Interviewer: The target is a bacterial DUF4258 domain-containing protein: MNCATIRFSRHAFERMFERGLSPALIEQSIATAEPIKAYPDDRPYPSVLLLAFHRQTPVHLVVARDPVTENCVVVTVYIPDAKRWHEDFKTRRDQ

The starting antibody Fv, numbered sequentially along each chain, is: VH: QVQLKESGPDLVQPSQTLSLTCTVSGFSLTEYEVHWVRQPPGKGLEWVGTLGYSGKANYNSALKSRLSISRDTSKNQVFLKLSSLETEDTAMYYCTREGLSLDKPKQENYWGQGTSVTVSS VL: DIQMTQTTSSLSASLGDRVTFSCRASQDVMDQLNWYQQKPDGTVKLLIFYTDYLNSGVPSRFSGSGSGTDYSLTIANLEQEDFATYFCQQTFNSPFTFGSGTKLEIK

Here is the predicted structure of the unmutated complex.
Amino acid sequence: MNCATIRFSRHAFERMFERGLSPALIEQSIATAEPIKAYPDDRPYPSVLLLAFHRQTPVHLVVARDPVTENCVVVTVYIPDAKRWHEDFKTRRDQ
Amino acid sequence: QVQLKESGPDLVQPSQTLSLTCTVSGFSLTEYEVHWVRQPPGKGLEWVGTLGYSGKANYNSALKSRLSISRDTSKNQVFLKLSSLETEDTAMYYCTREGLSLDKPKQENYWGQGTSVTVSS
Amino acid sequence: DIQMTQTTSSLSASLGDRVTFSCRASQDVMDQLNWYQQKPDGTVKLLIFYTDYLNSGVPSRFSGSGSGTDYSLTIANLEQEDFATYFCQQTFNSPFTFGSGTKLEIK
Repeated sequence: MNCATIRFSRHAFERMFERGLSPALIEQSIATAEPIKAYPDDRPYPSVLLLAFHRQTPVHLVVARDPVTENCVVVTVYIPDAKRWHEDFKTRRDQ
Repeated sequence: QVQLKESGPDLVQPSQTLSLTCTVSGFSLTEYEVHWVRQPPGKGLEWVGTLGYSGKANYNSALKSRLSISRDTSKNQVFLKLSSLETEDTAMYYCTREGLSLDKPKQENYWGQGTSVTVSS
Repeated sequence: DIQMTQTTSSLSASLGDRVTFSCRASQDVMDQLNWYQQKPDGTVKLLIFYTDYLNSGVPSRFSGSGSGTDYSLTIANLEQEDFATYFCQQTFNSPFTFGSGTKLEIK
């Protein structure tokens, strides 16, 4: 995913601190991350759920991107729970 | 201790290129963003550009055609070059650090003292 | 570009007063709003980030509030050191624009 700039929402900032995920690490992850779900109706900009790996640990990132400027905001960051996600971390376990 | 210090010429001529250096200490340039901000005399602050963690720069669109921001991580230095200088480029130039604190659940922002640049014939 | 408006260019107040500074964005900045203090000697310090987070080392008499396009900085119980110029900045979308500033002067 290409971002001209990357900013962090208040919520994302707090989760990054809790998880020890530095801004530099998240920026590198966004560049190589795999998009797994789109939210085209999100405001103020469309967002995408991205899957990245940090030292074999899966990380989910919700990133809003202005389609005109390509400026990005990380909306949230979390470690996908194996109880809710299949082993590929791209497919929800139903129920 | 986090410190940033701007240095460069205090007087330059129109049409020349301004070269400024921000020398940093107490942090790694690969872990924090460094911004350049300027303030013309008697006016407000203007964001000039950002050098990201990877060394990728993002520029104010008003200055983009004349502006280059780069770094030398081994020397702890960030550079600003602004070409085709005009008298309205006269300003105090600041470098600042922005980024998450690994020691606290707060964002930290540090400013240099600024360096005065006058563009005059 | 997002325009940041601080309509009041200067305020006069006395020691011990409570003052409030206003800042309006031309569009929603999603609470990504900073407040800075600039002393007469030109030194700049971050006071508030993410609208209401108090930066480390800033006295608790400073506070921020707001959402969407409207934001405020409040200083309670003004002290001598608080007489300075105050700038807001949106950090939501590049270019990361500043307001024009409000100078706080001693009455």

Designer: The structures and binding effects are computed, not measured, and may be mistaken.

Interviewer: Tell me whether alanine in place of VL Ser94, in CDR-L3, gains or loses affinity.

Designer: It gains predicted affinity and becomes the template, our running best. The hydrogen bond to target Asn71 uses this residue's backbone, so it survives without the hydroxyl. VH Leu100 loses its packing against target Pro23, and the contacts leave the gain unexplained.

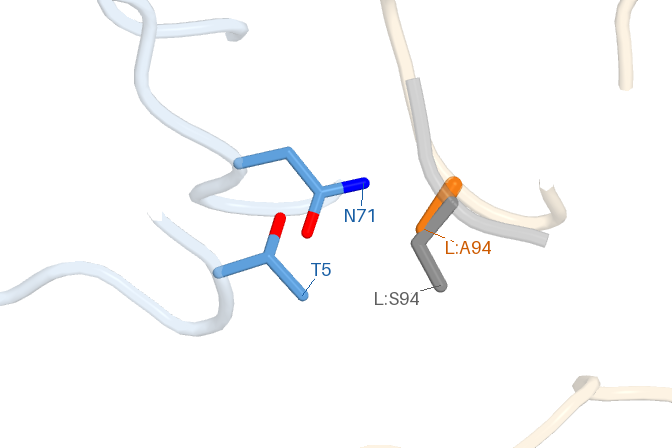
Alanine in place of VL Ser94 near target Thr5 and Asn71, with the old side chain gray, the new orange and target residues blue. The close-ups each come from a single predicted structure, whose polar contacts are dashed; some don't hold up in repeat predictions, and the text doesn't count them.

Interviewer: Would you expect tryptophan in place of VL Gln32 to loosen the hold?

Designer: Yes, the predicted hold loosens greatly. This CDR-L1 glutamine grazes target Arg7, Phe8, Ser9 and Val73. With tryptophan, no reliable binding position emerges, perhaps because the large ring cannot fit.

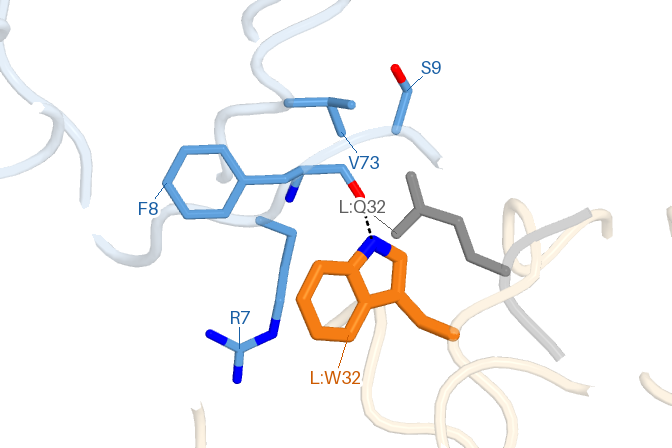
Tryptophan in place of VL Gln32, with target Arg7, Phe8, Ser9 and Val73.

Interviewer: Is alanine in place of VH Asn58 worth it?

Designer: Probably, yes. A gain is predicted, and the template takes it. In CDR-H2, asparagine rests against target Thr5, while alanine only brushes Ala4 and Thr5. Possibly it avoids burying a polar group that lacks a partner.

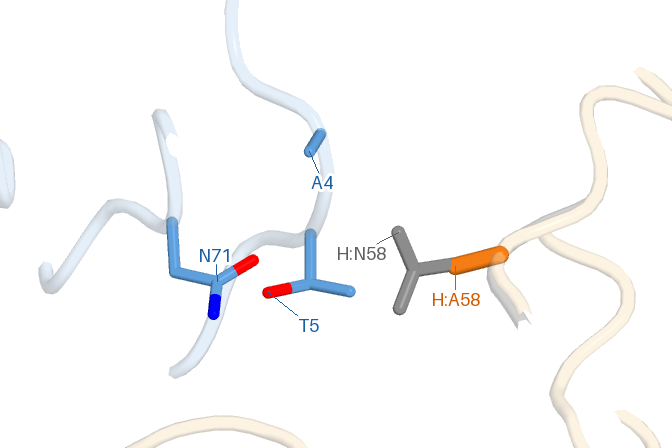
Alanine in place of VH Asn58, with target Ala4, Thr5 and Asn71.

Interviewer: Does methionine in place of VL Asp52 make a weaker or stronger partner?

Designer: Weaker, by the prediction, so aspartate stays. It forms a salt bridge from CDR-L2 to target Arg10. Neutral methionine hardly reaches that arginine, apparently leaving the loss uncompensated.

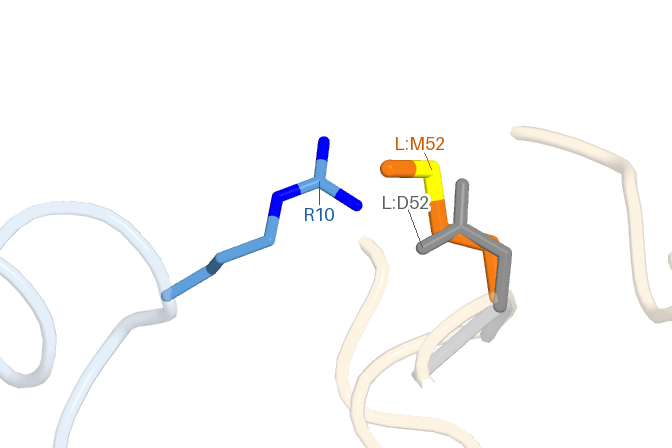
Methionine in place of VL Asp52, with target Arg10.

Interviewer: Does methionine in place of VH Lys56 weaken or strengthen the grip?

Designer: Neither, the modelled grip is essentially unchanged, and lysine stays. Its hydrogen bond from CDR-H2 to the backbone of target Cys3 gives way to a faint contact, while VL Gln32 gains one to target Phe8's backbone. The lysine's bond looks dispensable.

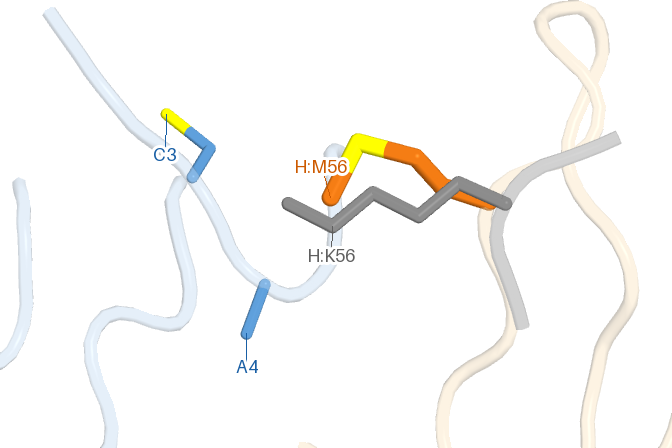
Methionine in place of VH Lys56, with target Cys3 and Ala4.

Interviewer: Do asparagine in place of VL Asp31 and tryptophan in place of VL Phe96 together gain or lose affinity?

Designer: They lose much predicted affinity, leaving no dependable complex. In the template, VL Asp31 in CDR-L1 skims target Arg10, and VL Phe96 in CDR-L3 lies against target Thr5 and Arg7. Lost charge or added bulk could be responsible.

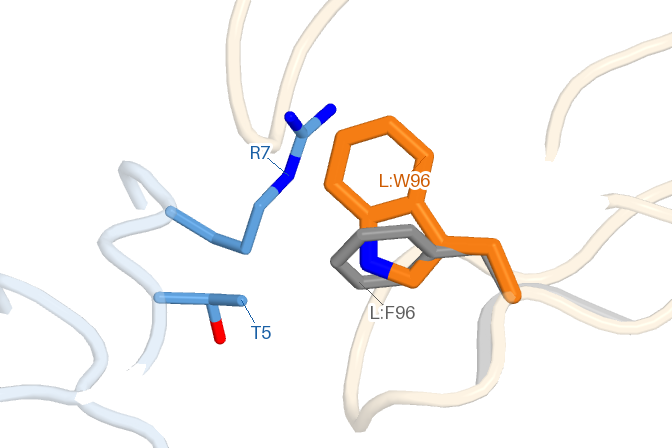
Tryptophan in place of VL Phe96, overlaid on the earlier pose, with target Thr5 and Arg7.

Interviewer: Would you expect alanine in place of VH Pro105 to loosen the hold?

Designer: No, the predicted hold tightens, and this becomes the template. The CDR-H3 proline sits against target Phe17. Alanine touches Phe13 and Phe17 lightly, and framework residue VL Phe49 now meets target Phe13. A more flexible loop may let these rings settle together.

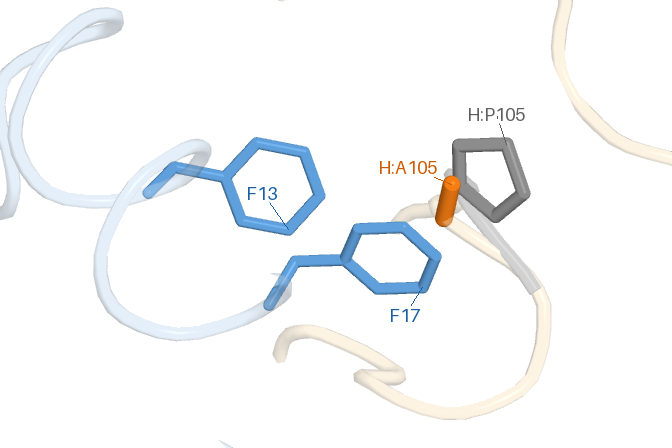
Alanine in place of VH Pro105, with target Phe13 and Phe17.

Interviewer: Are arginine in place of VL Asn93 and asparagine in place of VL Ala94 worth it together?

Designer: Probably not; predicted binding falls sharply. VL Asn93 hydrogen-bonds to target Tyr45, Asp66 and Asn71, whereas arginine offers just a salt bridge to Asp66. VL position 94 loses its backbone bond to target Asn71, though VL Phe92 gains one, and VL Met30 leaves target Pro44. The polar network seems to matter, but neither mutation is isolated.

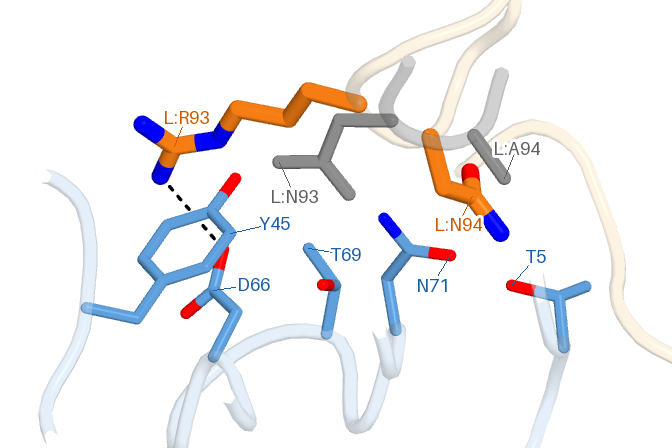
Arginine and asparagine in place of VL Asn93 and Ala94, with target Thr5, Tyr45, Asp66, Thr69 and Asn71.

Interviewer: Does isoleucine in place of VL Asp52 make a weaker or stronger partner?

Designer: Neither, in the model, so the template stands. The salt bridge goes, but isoleucine packs against target Arg10 and VL Asp31 takes over the charge pairing. That compensation may be what the methionine variant lacks.

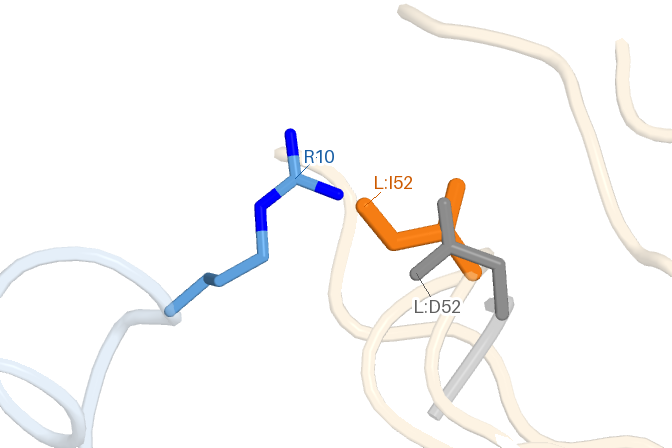
Isoleucine in place of VL Asp52, with target Arg10.

Interviewer: On this template, does tryptophan in place of VL Gln32 weaken or strengthen the grip?

Designer: It again weakens the predicted grip severely, with no credible pose. Glutamine now hydrogen-bonds to target Phe8's backbone, which reinforces the idea of a tight, polar spot.

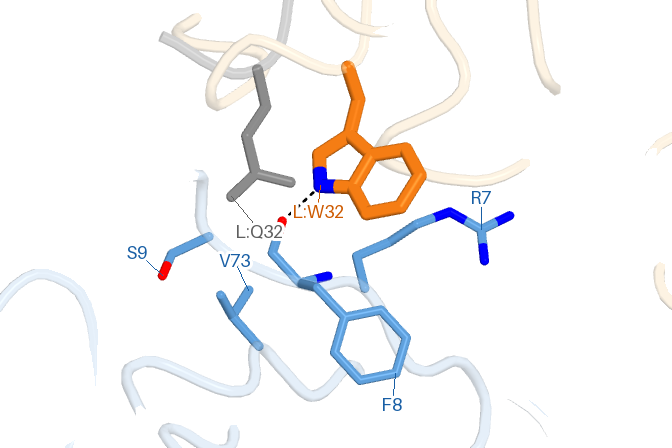
Tryptophan in place of VL Gln32, beside target Arg7, Phe8, Ser9 and Val73.

Interviewer: Tell me whether leucines in place of VH Glu33 and VH Gln107 gain or lose affinity.

Designer: They gain predicted affinity, and both join the template. The CDR-H1 glutamate pairs with target Arg7 but also lies near the negative target Glu27. Leucine drops both interactions and merely grazes Arg7. VH position 107, in CDR-H3, has no lasting target contact either way. Relieved repulsion may help, but I cannot credit either mutation alone.

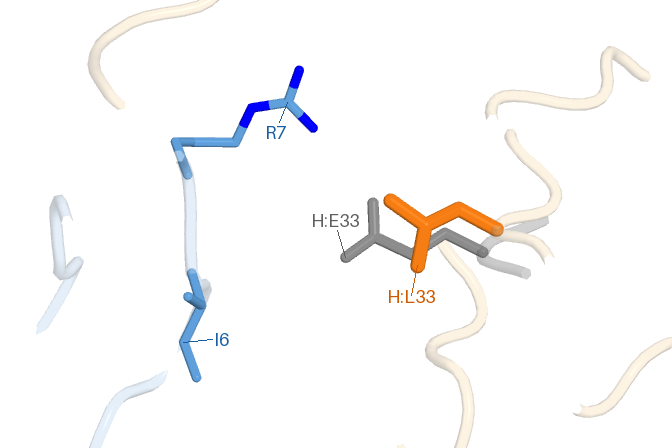
Leucine in place of VH Glu33, with target Ile6 and Arg7.

Interviewer: Would you expect phenylalanine in place of VL Ala94 to loosen the hold?

Designer: Yes, the computed hold is far looser. The ring contacts target Ala4, Thr5, Thr69 and Asn71, but the backbone bond to Asn71 passes to VL Phe92. VL Met30 leaves target Pro44, and VL Gln32 loses its bond to target Phe8. The bulk seems to displace its neighbors.

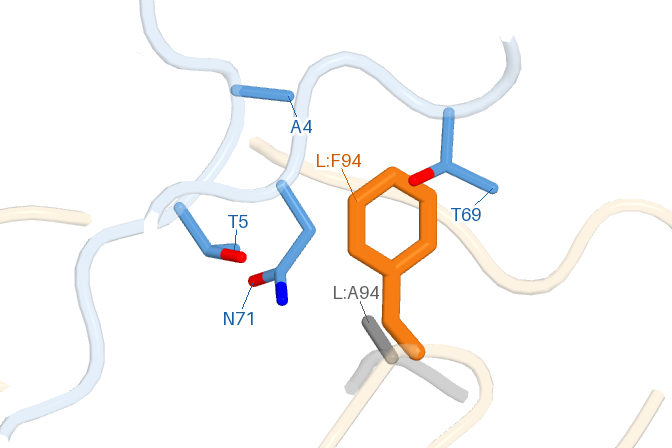
Phenylalanine in place of VL Ala94, with target Ala4, Thr5, Thr69 and Asn71.

Interviewer: Are valine in place of VL Met30 and tyrosine in place of VL Asp52 worth it together?

Designer: Probably not; a large drop is predicted. Valine keeps the CDR-L1 packing against target Pro44. Tyrosine finds no stable contact, and target Arg10 loses both that salt bridge and its bond to VL Tyr50's backbone. I suspect those losses, though the mutations come paired.

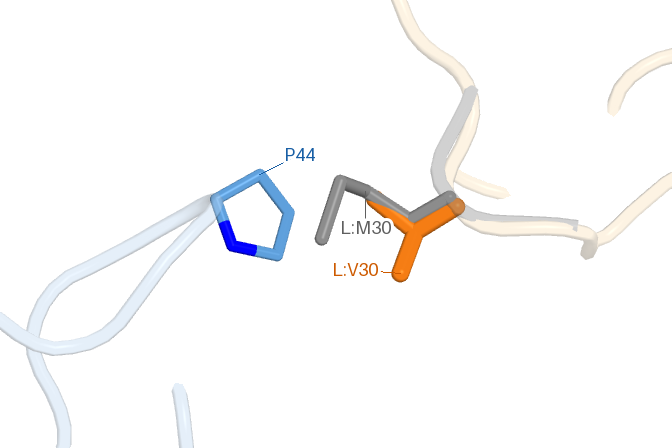
Valine in place of VL Met30 beside target Pro44, with the old binder overlaid on the new pose.

Interviewer: Does isoleucine in place of VH Leu102 make a weaker or stronger partner?

Designer: Apparently neither, as modelled, so leucine remains. From CDR-H3, both cover target Met16, Gly20, Leu21 and Ser22, and isoleucine also reaches Phe17. This patch seems to accept either hydrophobic shape.

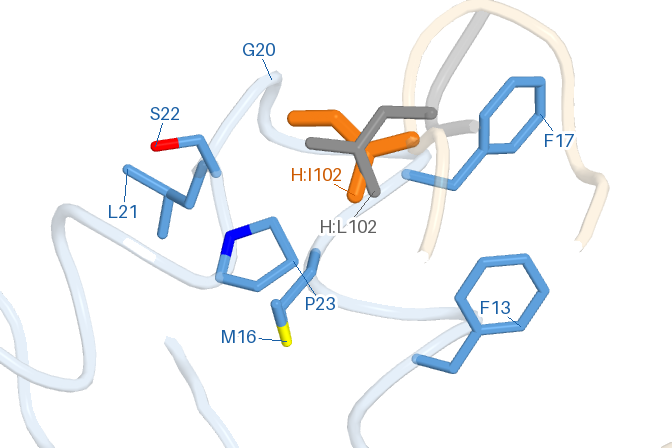
Isoleucine in place of VH Leu102, with target Met16, Phe17, Gly20, Leu21 and Ser22.

Interviewer: Does glycine in place of VL Tyr50 weaken or strengthen the grip?

Designer: It weakens the predicted grip drastically, leaving the pose uncertain. This CDR-L2 tyrosine lies across target Phe8, Ser9, Arg10 and Phe13, hydrogen-bonding to Phe8's backbone and, through its own backbone, to Arg10. Glycine removes the whole side chain, probably an anchor.

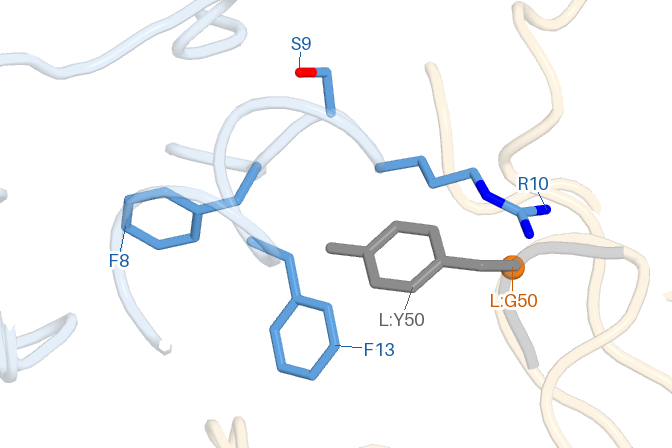
Glycine in place of VL Tyr50, overlaid on the earlier pose, with target Phe8, Ser9, Arg10 and Phe13.

Interviewer: Do arginine in place of VH His35 and leucine in place of VH Ser101 together gain or lose affinity?

Designer: They lose predicted affinity heavily, with no trustworthy pose. The CDR-H1 histidine just brushes target Arg7, as the CDR-H3 serine does target Phe13. Repulsion between arginines or crowding by leucine is plausible, and this step cannot separate them.

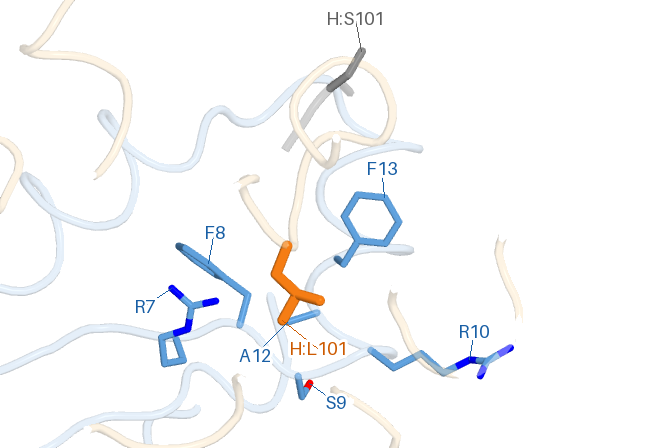
Leucine in place of VH Ser101, overlaid on the earlier pose, with target Arg7, Phe8, Ser9, Arg10, Ala12 and Phe13.

Interviewer: Would you expect glutamate in place of VL Tyr53 to loosen the hold?

Designer: No, the predicted hold is about the same, and tyrosine stays. From CDR-L2 it packs against target Arg10 and Phe13 and hydrogen-bonds to Glu14. Glutamate forms a salt bridge with Arg10 but sits near Glu14's like charge, while VL Gln32 and Phe49 lose their contacts with target Phe8 and Phe13. The effects may cancel.

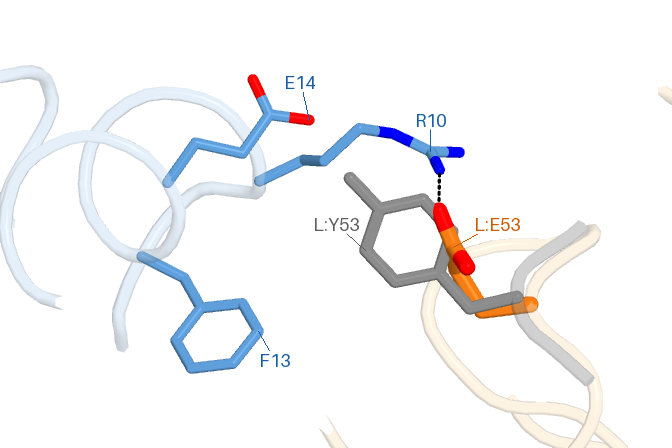
Glutamate in place of VL Tyr53, with target Arg10, Phe13 and Glu14.

Interviewer: Is aspartate in place of VL Tyr50 worth it?

Designer: Probably not; predicted binding falls steeply, without a convincing pose. Even near target Arg10, a negative charge apparently cannot replace the ring spanning target Phe8 to Phe13.

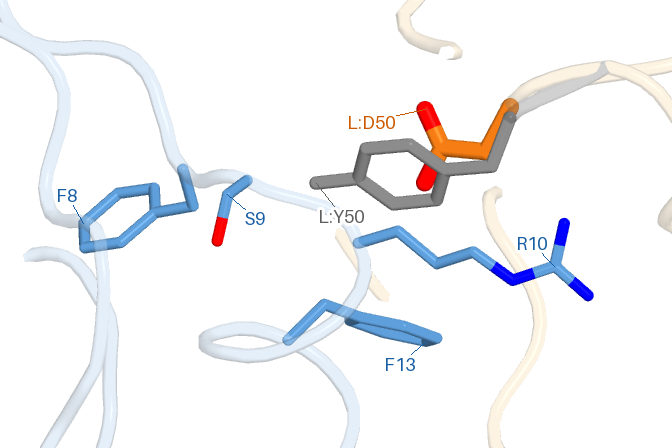
Aspartate in place of VL Tyr50, overlaid on the earlier pose, with target Phe8, Ser9, Arg10 and Phe13.

Interviewer: Which design is best overall?

Designer: The template with alanine at VL 94, VH 58 and VH 105, and leucine at VH 33 and VH 107. It has a confidently modelled interface and far better predicted binding than the start: VH: QVQLKESGPDLVQPSQTLSLTCTVSGFSLTEYLVHWVRQPPGKGLEWVGTLGYSGKAAYNSALKSRLSISRDTSKNQVFLKLSSLETEDTAMYYCTREGLSLDKAKLENYWGQGTSVTVSS VL: DIQMTQTTSSLSASLGDRVTFSCRASQDVMDQLNWYQQKPDGTVKLLIFYTDYLNSGVPSRFSGSGSGTDYSLTIANLEQEDFATYFCQQTFNAPFTFGSGTKLEIK

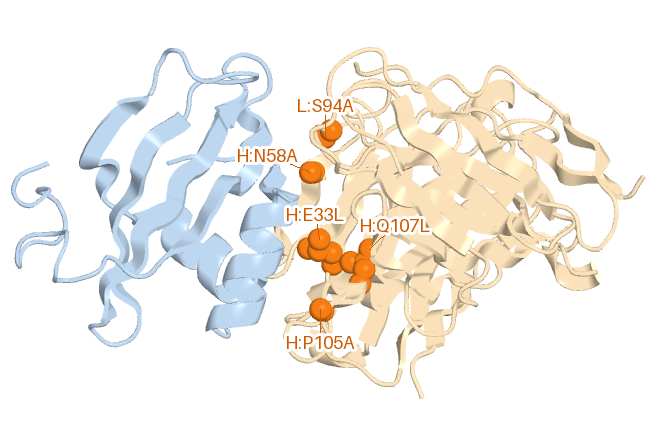
The final complex, with the target pale blue, the binder pale orange and changed side chains as orange spheres.

Interviewer: What does this target want from a binder?

Designer: The predictions favor an aromatic ring at VL 50 across target Phe8 to Phe13, a slim polar residue at VL 32, and an acid near target Arg10, usually VL Asp52. They favor keeping VL Asn93's hydrogen bonds, with small side chains at VL 94, VH 58 and VH 105. Hydrophobic VH Leu100 and Leu102 cover the patch from target Phe13 to Pro23, while VH Glu98 and VL Phe96 meet target Arg7, though none is shown to be essential.

The predictions argue against bulky rings at VL 32 or 94, removing the ring at VL 50, and leaving target Arg10 without a charged partner. Added contact is no guarantee of better predicted binding, and several gains come from smaller side chains.